Scientist: The target is DsrE, a bacterial sulfur reduction protein, or possibly one domain of it. Its sequence is: MNIEKVAFIVNETENCWQALRSAFGCMVDNLWCGVFFVGCNIEIHYSQLSEEEFREHLESFAVDFEAEIYTNVKADADKYDHVKYLSLEDMIPKIRTYQLIVPF

The starting binder is a nanobody, numbered sequentially along the chain rather than by an antibody scheme: QWQLVESGGGLVQAGGSLRLSCTASGFTVSEYLVGWYRQTAGNEREWVAFITPRGLIYYADSVKGRFTISRDNAKNTVYLQMNSLKPEDTAVYYCATTEGKGGPGFAYWGQGTPVTVSS

The two are predicted to dock like this:
């Protein structure tokens, strides 16, 4: 198996945190991870995380583990410092640079 | 040049405790993600715990509640306090860090410190 890069595709807002946790599992196995939010808002669905806690985890994923985090919803990219905007059209070639695609 | 040196391993009875140390040189330990892994003979290295520059702490499920990672910035050292040790915790423990450069996972590893938990 020669997998080095894994992309997580999130298209349901209730799966945001679960997808990020799954990306964390891949990052501890020394894999490049990308998380792509497509057509959904980035929101905390569980009450056990505050907004501040969620932002701290995003920063750790993006900065400490160097995960790539994209959305096609401009408001979310403006709201979260470590989330970058890509249109759906620009996401496709970026997603294609990954070797394994995991839907959420 | 960057180095990590683990110490504190040894032989301990089940139910006992050990504290491992990981002392860094060539870089400031609080500026990078530092983690502990362990390896038993014939197996891949298994992740144990991380501490991030911001102080977020993560544990593998197998050690949660028994192990505590901490950092002493004045000594440039990361610790792993291991309590309620089980024979299954017998392994060589490695400390590792990322460079914060583009690349997956950890670039620098220590030499390892062996831990044996007797029944």
């Amino acid at each position: 198996m020669n997998i080095e890069k894994v992309a997580f595709i999130v298209n349901e807002t209730e799966n945001c945190w679960q997808a990020l946790r799954s990306a964390f599992g891949c990052m501890v196995d020394n894999l490049w991870c990308g998380v792509f939010f497509v057509g959904c808002n980035i929101e905390i669905h569980y009450s056990q995380l505050s907004e501040e806690e969620f932002r701290e985890h995003l920063e750790s994923f993006a900065v400490d583990f160097e995960a790539e985090i994209y959305t096609n919803v401009k408001a979310d990219a403006d709201k979260y410092d470590h989330v970058k905007y890509l249109s759906l059209e620009d996401m496709i070639p970026k997603i294609r640079t990954y070797q394994l695609i995991v839907p959420f | 040049q960057w180095q990590l040196v683990e110490s504190g391993g040894g032989l301990v009875q089940a139910g006992g405790s050990l504290r491992l140390s990981c002392t860094a040189s060539g870089f400031t330990v609080s500026e990078y993600l530092v983690g502990w892994y362990r390896q038993t003979a014939g197996n891949e290295r298994e992740w144990v715990a991380f501490i991030t520059p911001r102080g977020l702490i993560y544990y593998a499920d197998s050690v949660k509640g028994r192990f505590t990672i901490s950092r002493d910035n004045a000594k440039n050292t990361v610790y792993l306090q291991m309590n309620s040790l089980k024979p299954e915790d017998t392994a060589v423990y490695y400390c590792a860090t990322t460079e914060g450069k583009g690349g997956p996972g950890f670039a620098y590893w220590g030499q390892g410190t062996p831990v044996t938990v007797s029944s």

What is the site like?

Colleague: It is mostly helical. The target offers hydrophobic Phe24, Val28 and Phe65, acidic Glu56, Glu59, Asp64 and Glu66, and a stretch from Asn30 to Trp32. All structures and outcomes here come from a prediction model and its rating of the interface, with nothing measured in a lab.

Scientist: Each candidate is built on the best design so far, the incumbent, and compared with it. Tyr58 in the binder's CDR2 rests against target Phe24 and His57 and hydrogen-bonds to the histidine. What does Y58L do?

Colleague: Predicted binding is weaker, and no reliable pose emerges. Leucine lacks both the ring and the hydroxyl, which probably matter in this background.

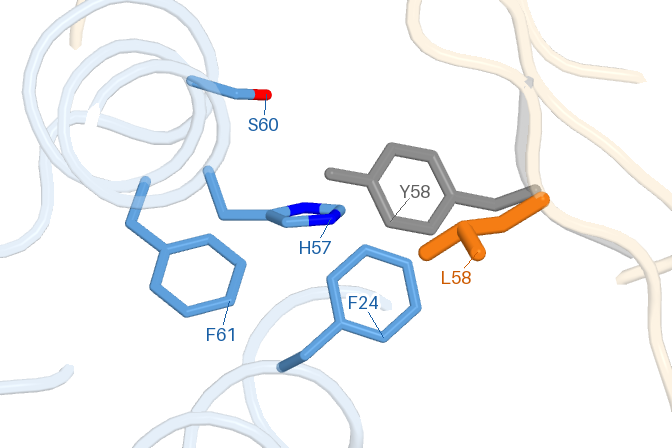
Y58L is overlaid on the incumbent's pose, with the old side chain gray, the new one orange, and target Phe24, His57, Ser60 and Phe61 blue. Here and below, any dashes link polar atoms that lie close in one sampled model; the text counts only contacts that most of the models share.

Scientist: In CDR2, Phe50 touches target Phe24, Val28 and Phe65, and Pro53 meets target Asp64. Phe106 in CDR3 grazes target Asn30. How does F50W/P53V/F106N fare?

Colleague: It comes out behind in the prediction, with its placement uncertain. Tryptophan might crowd the hydrophobic patch, or losing proline might loosen the loop, but the effects cannot be separated.

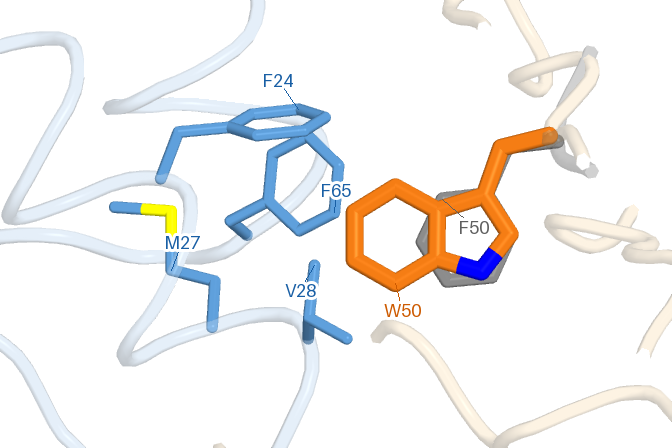
F50W is shown with target Phe24, Met27, Val28 and Phe65.

Scientist: What about Y58H, at the tyrosine lying against target Phe24 and His57?

Colleague: Predicted affinity falls. There is no trustworthy pose to inspect, though a smaller, more polar ring may cover those residues poorly.

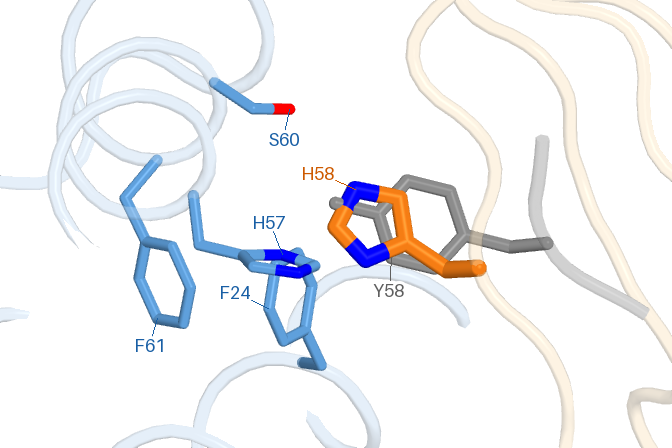
Y58H appears beside target Phe24, His57, Ser60 and Phe61.

Scientist: And Y58R, facing the same target pair?

Colleague: It is inferior by the score, and the model cannot place it with confidence. A flexible, charged chain is plausibly a poor stand-in for a flat ring here.

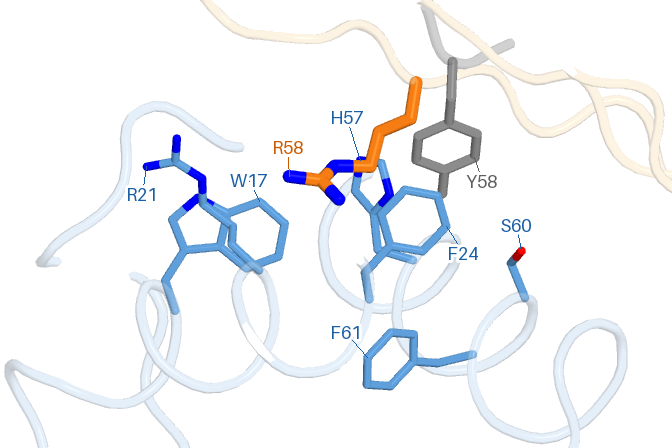
Y58R is drawn among target Trp17, Arg21, Phe24 and His57.

Scientist: Leu33 in CDR1 sits against target Asp64 and Phe65. What happens with L33Q?

Colleague: The prediction is about level, so the incumbent stays. Gln33 touches Asp64 and hydrogen-bonds to its backbone but leaves Phe65. Binder Tyr58 gains target Phe61, while binder Phe50 loses Val28 and binder Arg54 loses its salt bridge to Glu56. These changes may cancel.

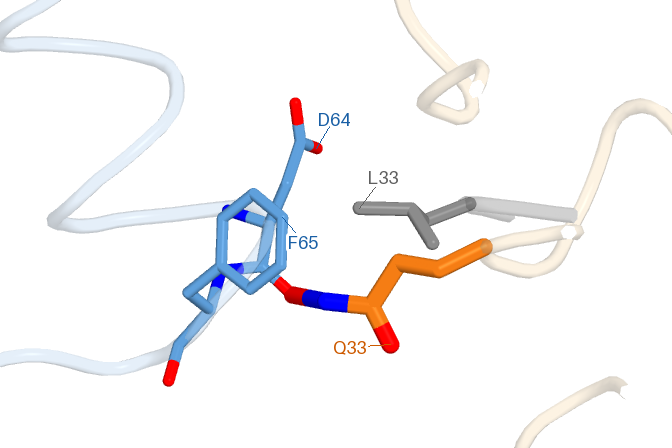
L33Q is shown with target Asp64 and Phe65.

Scientist: L33W/T52V/L56D changes that leucine along with CDR2's Thr52 and Leu56, which touch target Asp64 and Glu56 respectively. How does it compare?

Colleague: Predicted binding is weaker, with no dependable pose. Aspartate could repel Glu56 and tryptophan could be too bulky, but neither is tested alone.

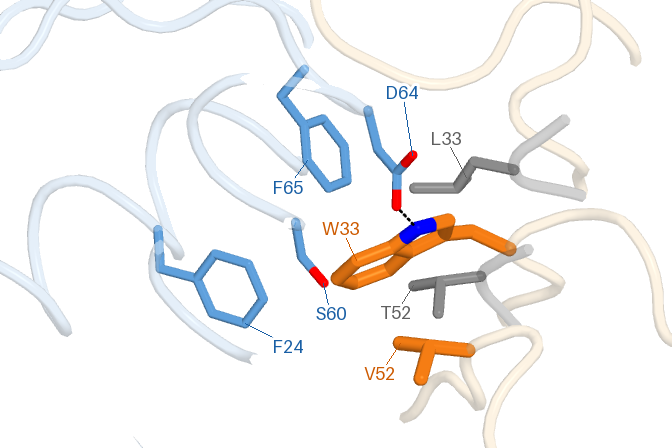
L33W and T52V appear with target Phe24, Ser60, Asp64 and Phe65.

Scientist: Arg54 in CDR2 forms salt bridges with target Glu56 and Glu59. What does R54W give?

Colleague: It comes out behind in the prediction, and its geometry is unresolved. Removing a positive charge beside an acidic helix is a likely cause.

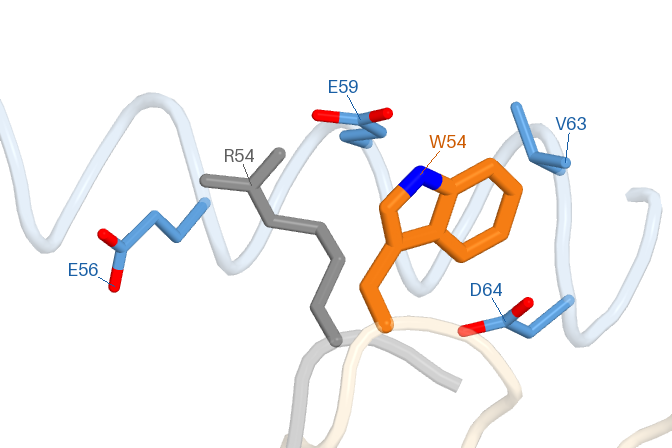
R54W is drawn with target Glu56, Glu59, Val63 and Asp64.

Scientist: Y58F removes only the hydroxyl from the residue contacting target Phe24 and His57. What follows?

Colleague: Predicted affinity falls, and no convincing pose forms. The ring alone seems insufficient, which suggests that the hydrogen bond to His57 contributes.

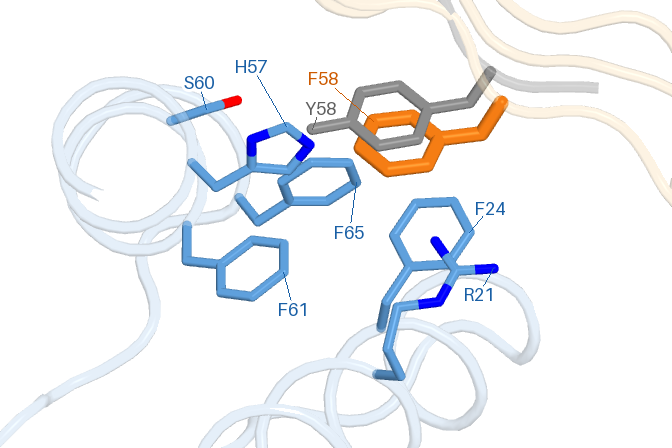
Y58F is shown near target Phe24, His57, Ser60 and Phe61.

Scientist: Pro104 in CDR3 lies along target Asn30, Leu31 and Trp32. How about P104Y?

Colleague: It roughly ties by the score and is not kept. Tyr104 touches just Trp32. Binder Tyr58 gains a hydrogen bond to target Ser60, and binder Arg54 loses its bridge to Glu56. The proline appears replaceable.

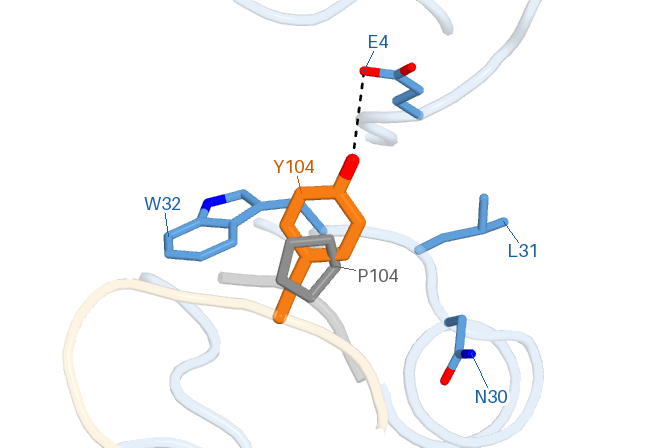
P104Y appears with target Glu4, Asn30, Leu31 and Trp32.

Scientist: Nearby, the backbone of binder Gly102 hydrogen-bonds to target Glu66. What does G102Y do?

Colleague: That candidate is inferior by the score and has no clear docking position. The loop may need glycine's flexibility or small size to present its backbone.

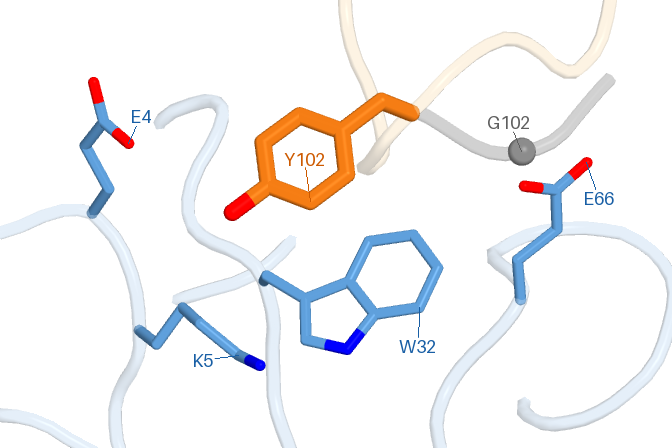
G102Y is drawn beside target Glu4, Lys5, Trp32 and Glu66.

Scientist: Consider V34M/Y58L/G105N. Val34 in CDR1 has no consistent target contact, Tyr58 meets target Phe24 and His57, and Gly105 in CDR3 brushes target Asn30.

Colleague: Predicted binding is about unchanged, and the incumbent stays. Leu58 keeps only Phe24, while Met34 and Asn105 add no contacts. Binder Arg54 trades its Glu56 bridge for one with Asp64 and reaches target Val63, and binder Gly103 bonds to Asp64 backbone to backbone. Since Y58L alone falls behind, one or both companions apparently compensate, perhaps through loop shape.

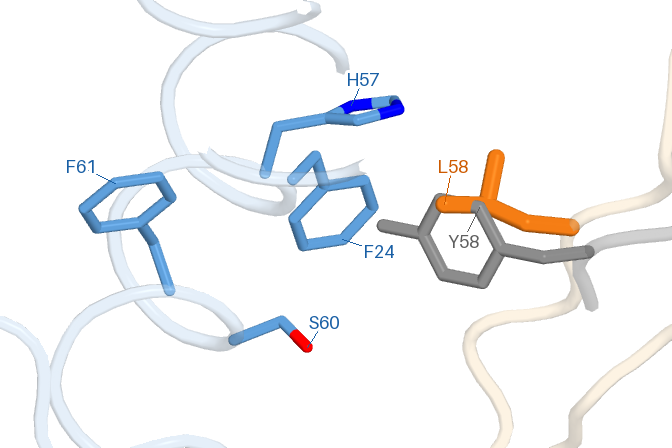
Y58L is shown with target Phe24, His57, Ser60 and Phe61.

Scientist: L33A shortens the CDR1 side chain that touches target Asp64 and Phe65. Where does it rank?

Colleague: Predicted affinity rises sharply, making this the incumbent. Ala33 only grazes Phe65, but CDR3's Thr98 and Phe106 now settle against that ring, and the Phe106 backbone hydrogen-bonds to target Asn30. The smaller residue probably relieves crowding around Phe65.

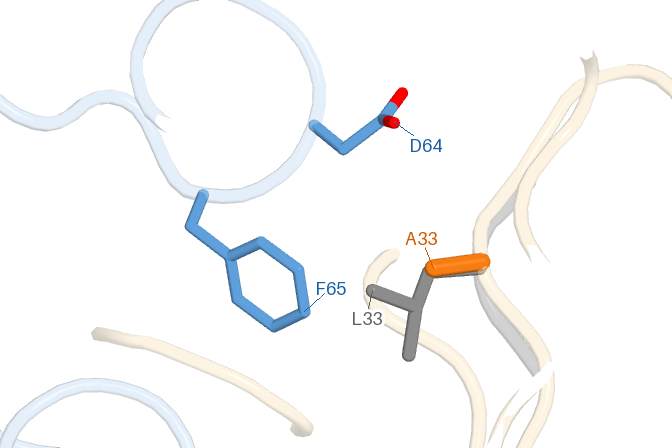
L33A appears beside target Asp64 and Phe65.

Scientist: With Ala33 in place, what does T98R do to the threonine resting on target Phe65?

Colleague: It is superior by the score and is carried forward. Arg98 keeps Phe65, hydrogen-bonds to target Asn30 and forms a salt bridge with Glu66. Its long stem and charged tip seem suited to a ring beside an acid. Binder Tyr58 also gains target Phe61, although binder Phe50, Pro104 and Phe106 lose their packing against Phe24, Asn30 and Phe65 respectively.

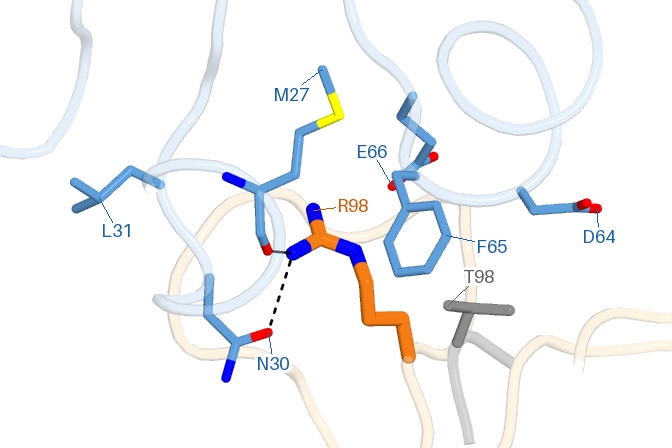
T98R is drawn with target Asn30, Asp64, Phe65 and Glu66.

Scientist: Binder Ala33 now touches target Phe65. Binder Tyr58 contacts Phe24, His57, Ser60 and Phe61, and binder Arg98 engages Asn30, Phe65 and Glu66. What about A33H/Y58L/R98T?

Colleague: It comes out far behind in the prediction, without a credible pose. Leu58 and Thr98 each trail in single comparisons, so their costs may add. The share of His33 is unknown.

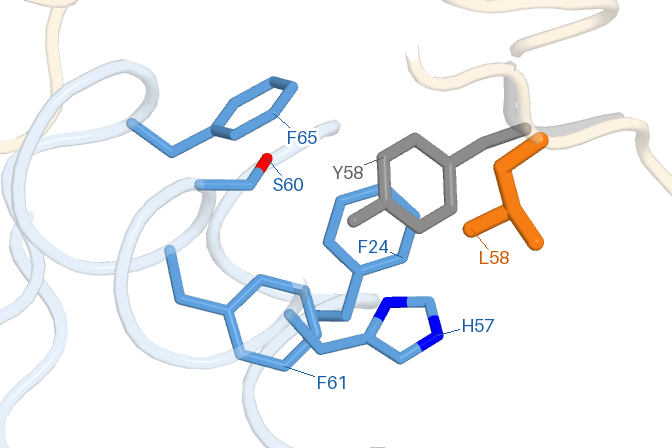
Y58L is overlaid on the incumbent's pose near target Phe24, His57, Ser60 and Phe61.

Scientist: The binder's Leu56 leans on the target's Glu56. How does L56Y fare?

Colleague: Predicted binding is weaker. Tyr56 keeps that contact, reaches target Ser60 and hydrogen-bonds to Glu59, while binder Arg98 loses its Glu66 salt bridge. The contacts alone do not clearly explain the decline.

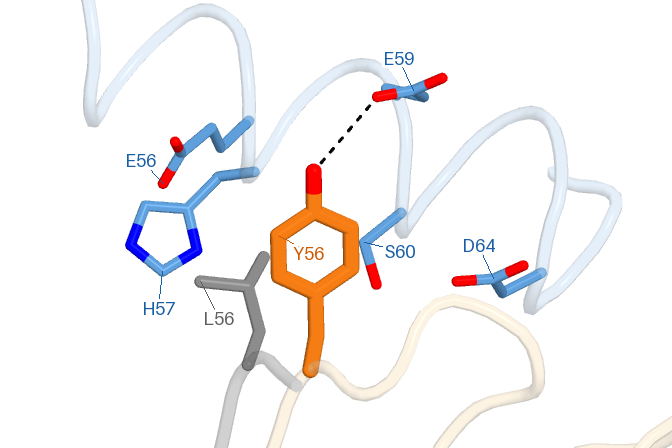
L56Y is shown with target Glu56, Glu59 and Ser60.

Scientist: A33L puts leucine back where alanine touches target Phe65. What is the effect with Arg98 present?

Colleague: Predicted affinity falls, so alanine stays. Leu33 still touches Phe65, and contact with target Asp64 passes from binder Pro53 to Thr52. That fits the idea of crowding, with CDR2 adjusting to the bulk.

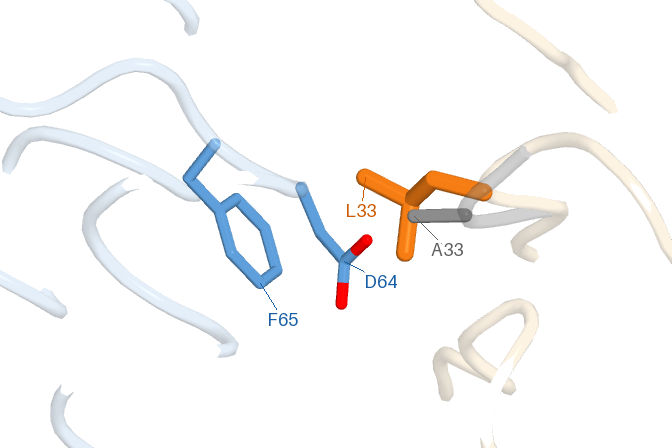
A33L appears with target Asp64 and Phe65.

Scientist: Take A33Y/R54K/G103N. Binder Ala33 meets target Phe65, Arg54 bridges to target Glu59 and Asp64, and Gly103 skims target Trp32.

Colleague: It is inferior by the score, and the binder shifts position. Tyr33 touches target Phe24, Asp64 and Phe65 and hydrogen-bonds to Ser60 and Asp64. Lys54 bridges only to Glu59, while Asn103 engages target Leu31, Trp32 and the Phe65 backbone. The framework gains contacts too, but binder Phe50 loses Phe65, Pro53 loses Asp64 and Arg98 loses its Glu66 bridge. The new contacts may not repay those displaced.

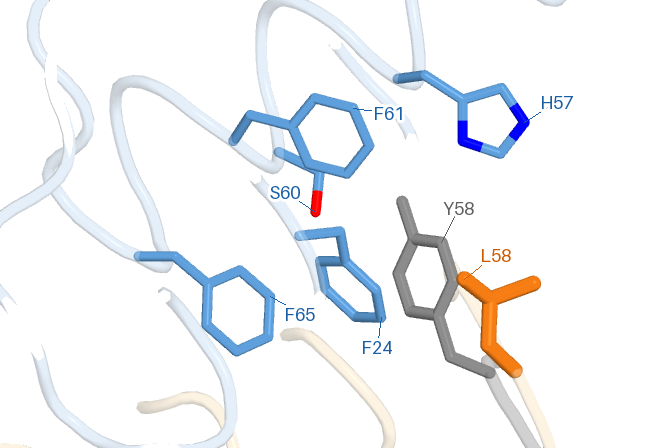
Y58L is overlaid on the incumbent's pose near target Phe24, His57, Ser60 and Phe61.



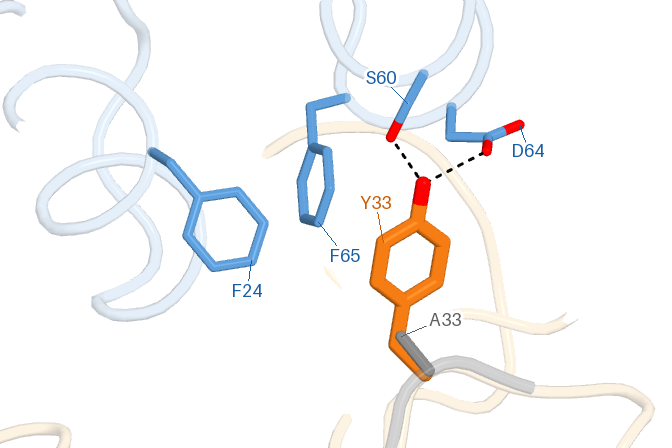
A33Y is shown with target Phe24, Ser60, Asp64 and Phe65, with the old binder overlaid on the new pose.

Scientist: Just before that candidate comes Y58L/R98T/P104V, on the same incumbent. It replaces the tyrosine at target Phe24 and His57, the arginine at target Asn30, Phe65 and Glu66, and the proline at target Leu31 and Trp32. How does it compare?

Colleague: Predicted binding is much weaker, with no reliable placement. It shares Y58L/R98T with the other large decline, which implicates that pair without clearing Val104.

Scientist: Binder Ala33 touches target Phe65, Phe50 touches target Val28 and Phe65, and Leu56 touches target Glu56. What does A33L/F50V/L56Y give?

Colleague: It comes out ahead in the prediction and becomes the incumbent. Leu33 meets Asp64 and Phe65, Val50 keeps Phe65, and Tyr56 lies along target Glu56, Glu59 and Ser60, hydrogen-bonding to Glu59. Binder Thr52 now touches Phe65 and hydrogen-bonds to Asp64, though Arg98 loses its Phe65 packing and Glu66 bridge. A33L and L56Y each trail alone, so the substitutions appear to depend on one another. The smaller Val50 may make room, but it is never tested separately.

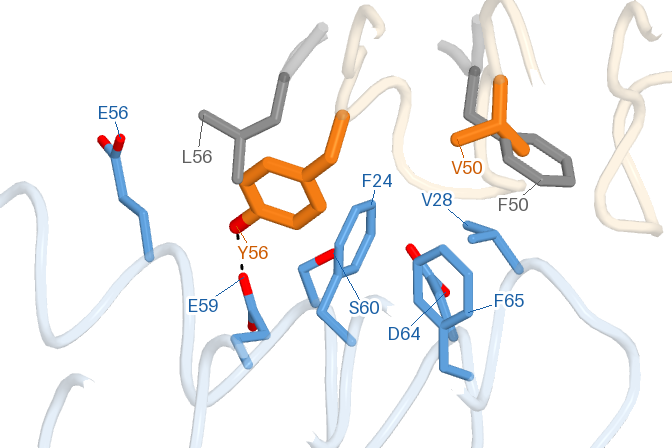
L56Y and F50V are drawn with target Val28, Glu56, Glu59, Ser60 and Phe65.

Scientist: Which design is best overall?

Colleague: That one, which differs from the start by F50V/L56Y/T98R. It is far superior to the start by the score, and its modelled interface is confident: QWQLVESGGGLVQAGGSLRLSCTASGFTVSEYLVGWYRQTAGNEREWVAVITPRGYIYYADSVKGRFTISRDNAKNTVYLQMNSLKPEDTAVYYCATREGKGGPGFAYWGQGTPVTVSS

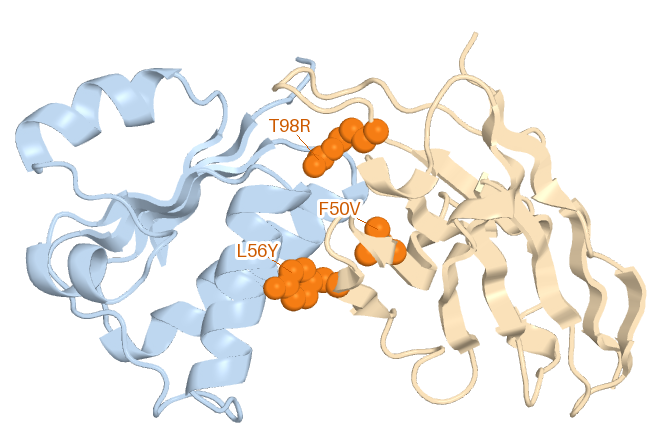
The whole final complex shows the target in pale blue and the binder in pale orange, with side chains that differ from the start as orange spheres.

Scientist: So what does this target want from a binder?

Colleague: The predictions favor an interface centered on CDR2, with tyrosine at 58 covering target Phe24 and Phe61 and hydrogen-bonding to His57 and Ser60. They favor arginine at 54 beside the acidic helix, with small, polar Thr52 at target Asp64. Framework Tyr37 and Trp47 hold the target's Val28 region. In CDR3, arginine is preferred at 98, where it ends up contacting target Trp32 and the Phe65 backbone, while the binder's Lys101 backbone bonds to Glu66.

Around target Phe65, side chain sizes seem best chosen together: Ala33 with Phe50, or Leu33 with Val50 and Tyr56. The predictions discourage replacing Tyr58 on its own, putting a large aromatic at 54 or 102, and assuming that added contacts make a better design.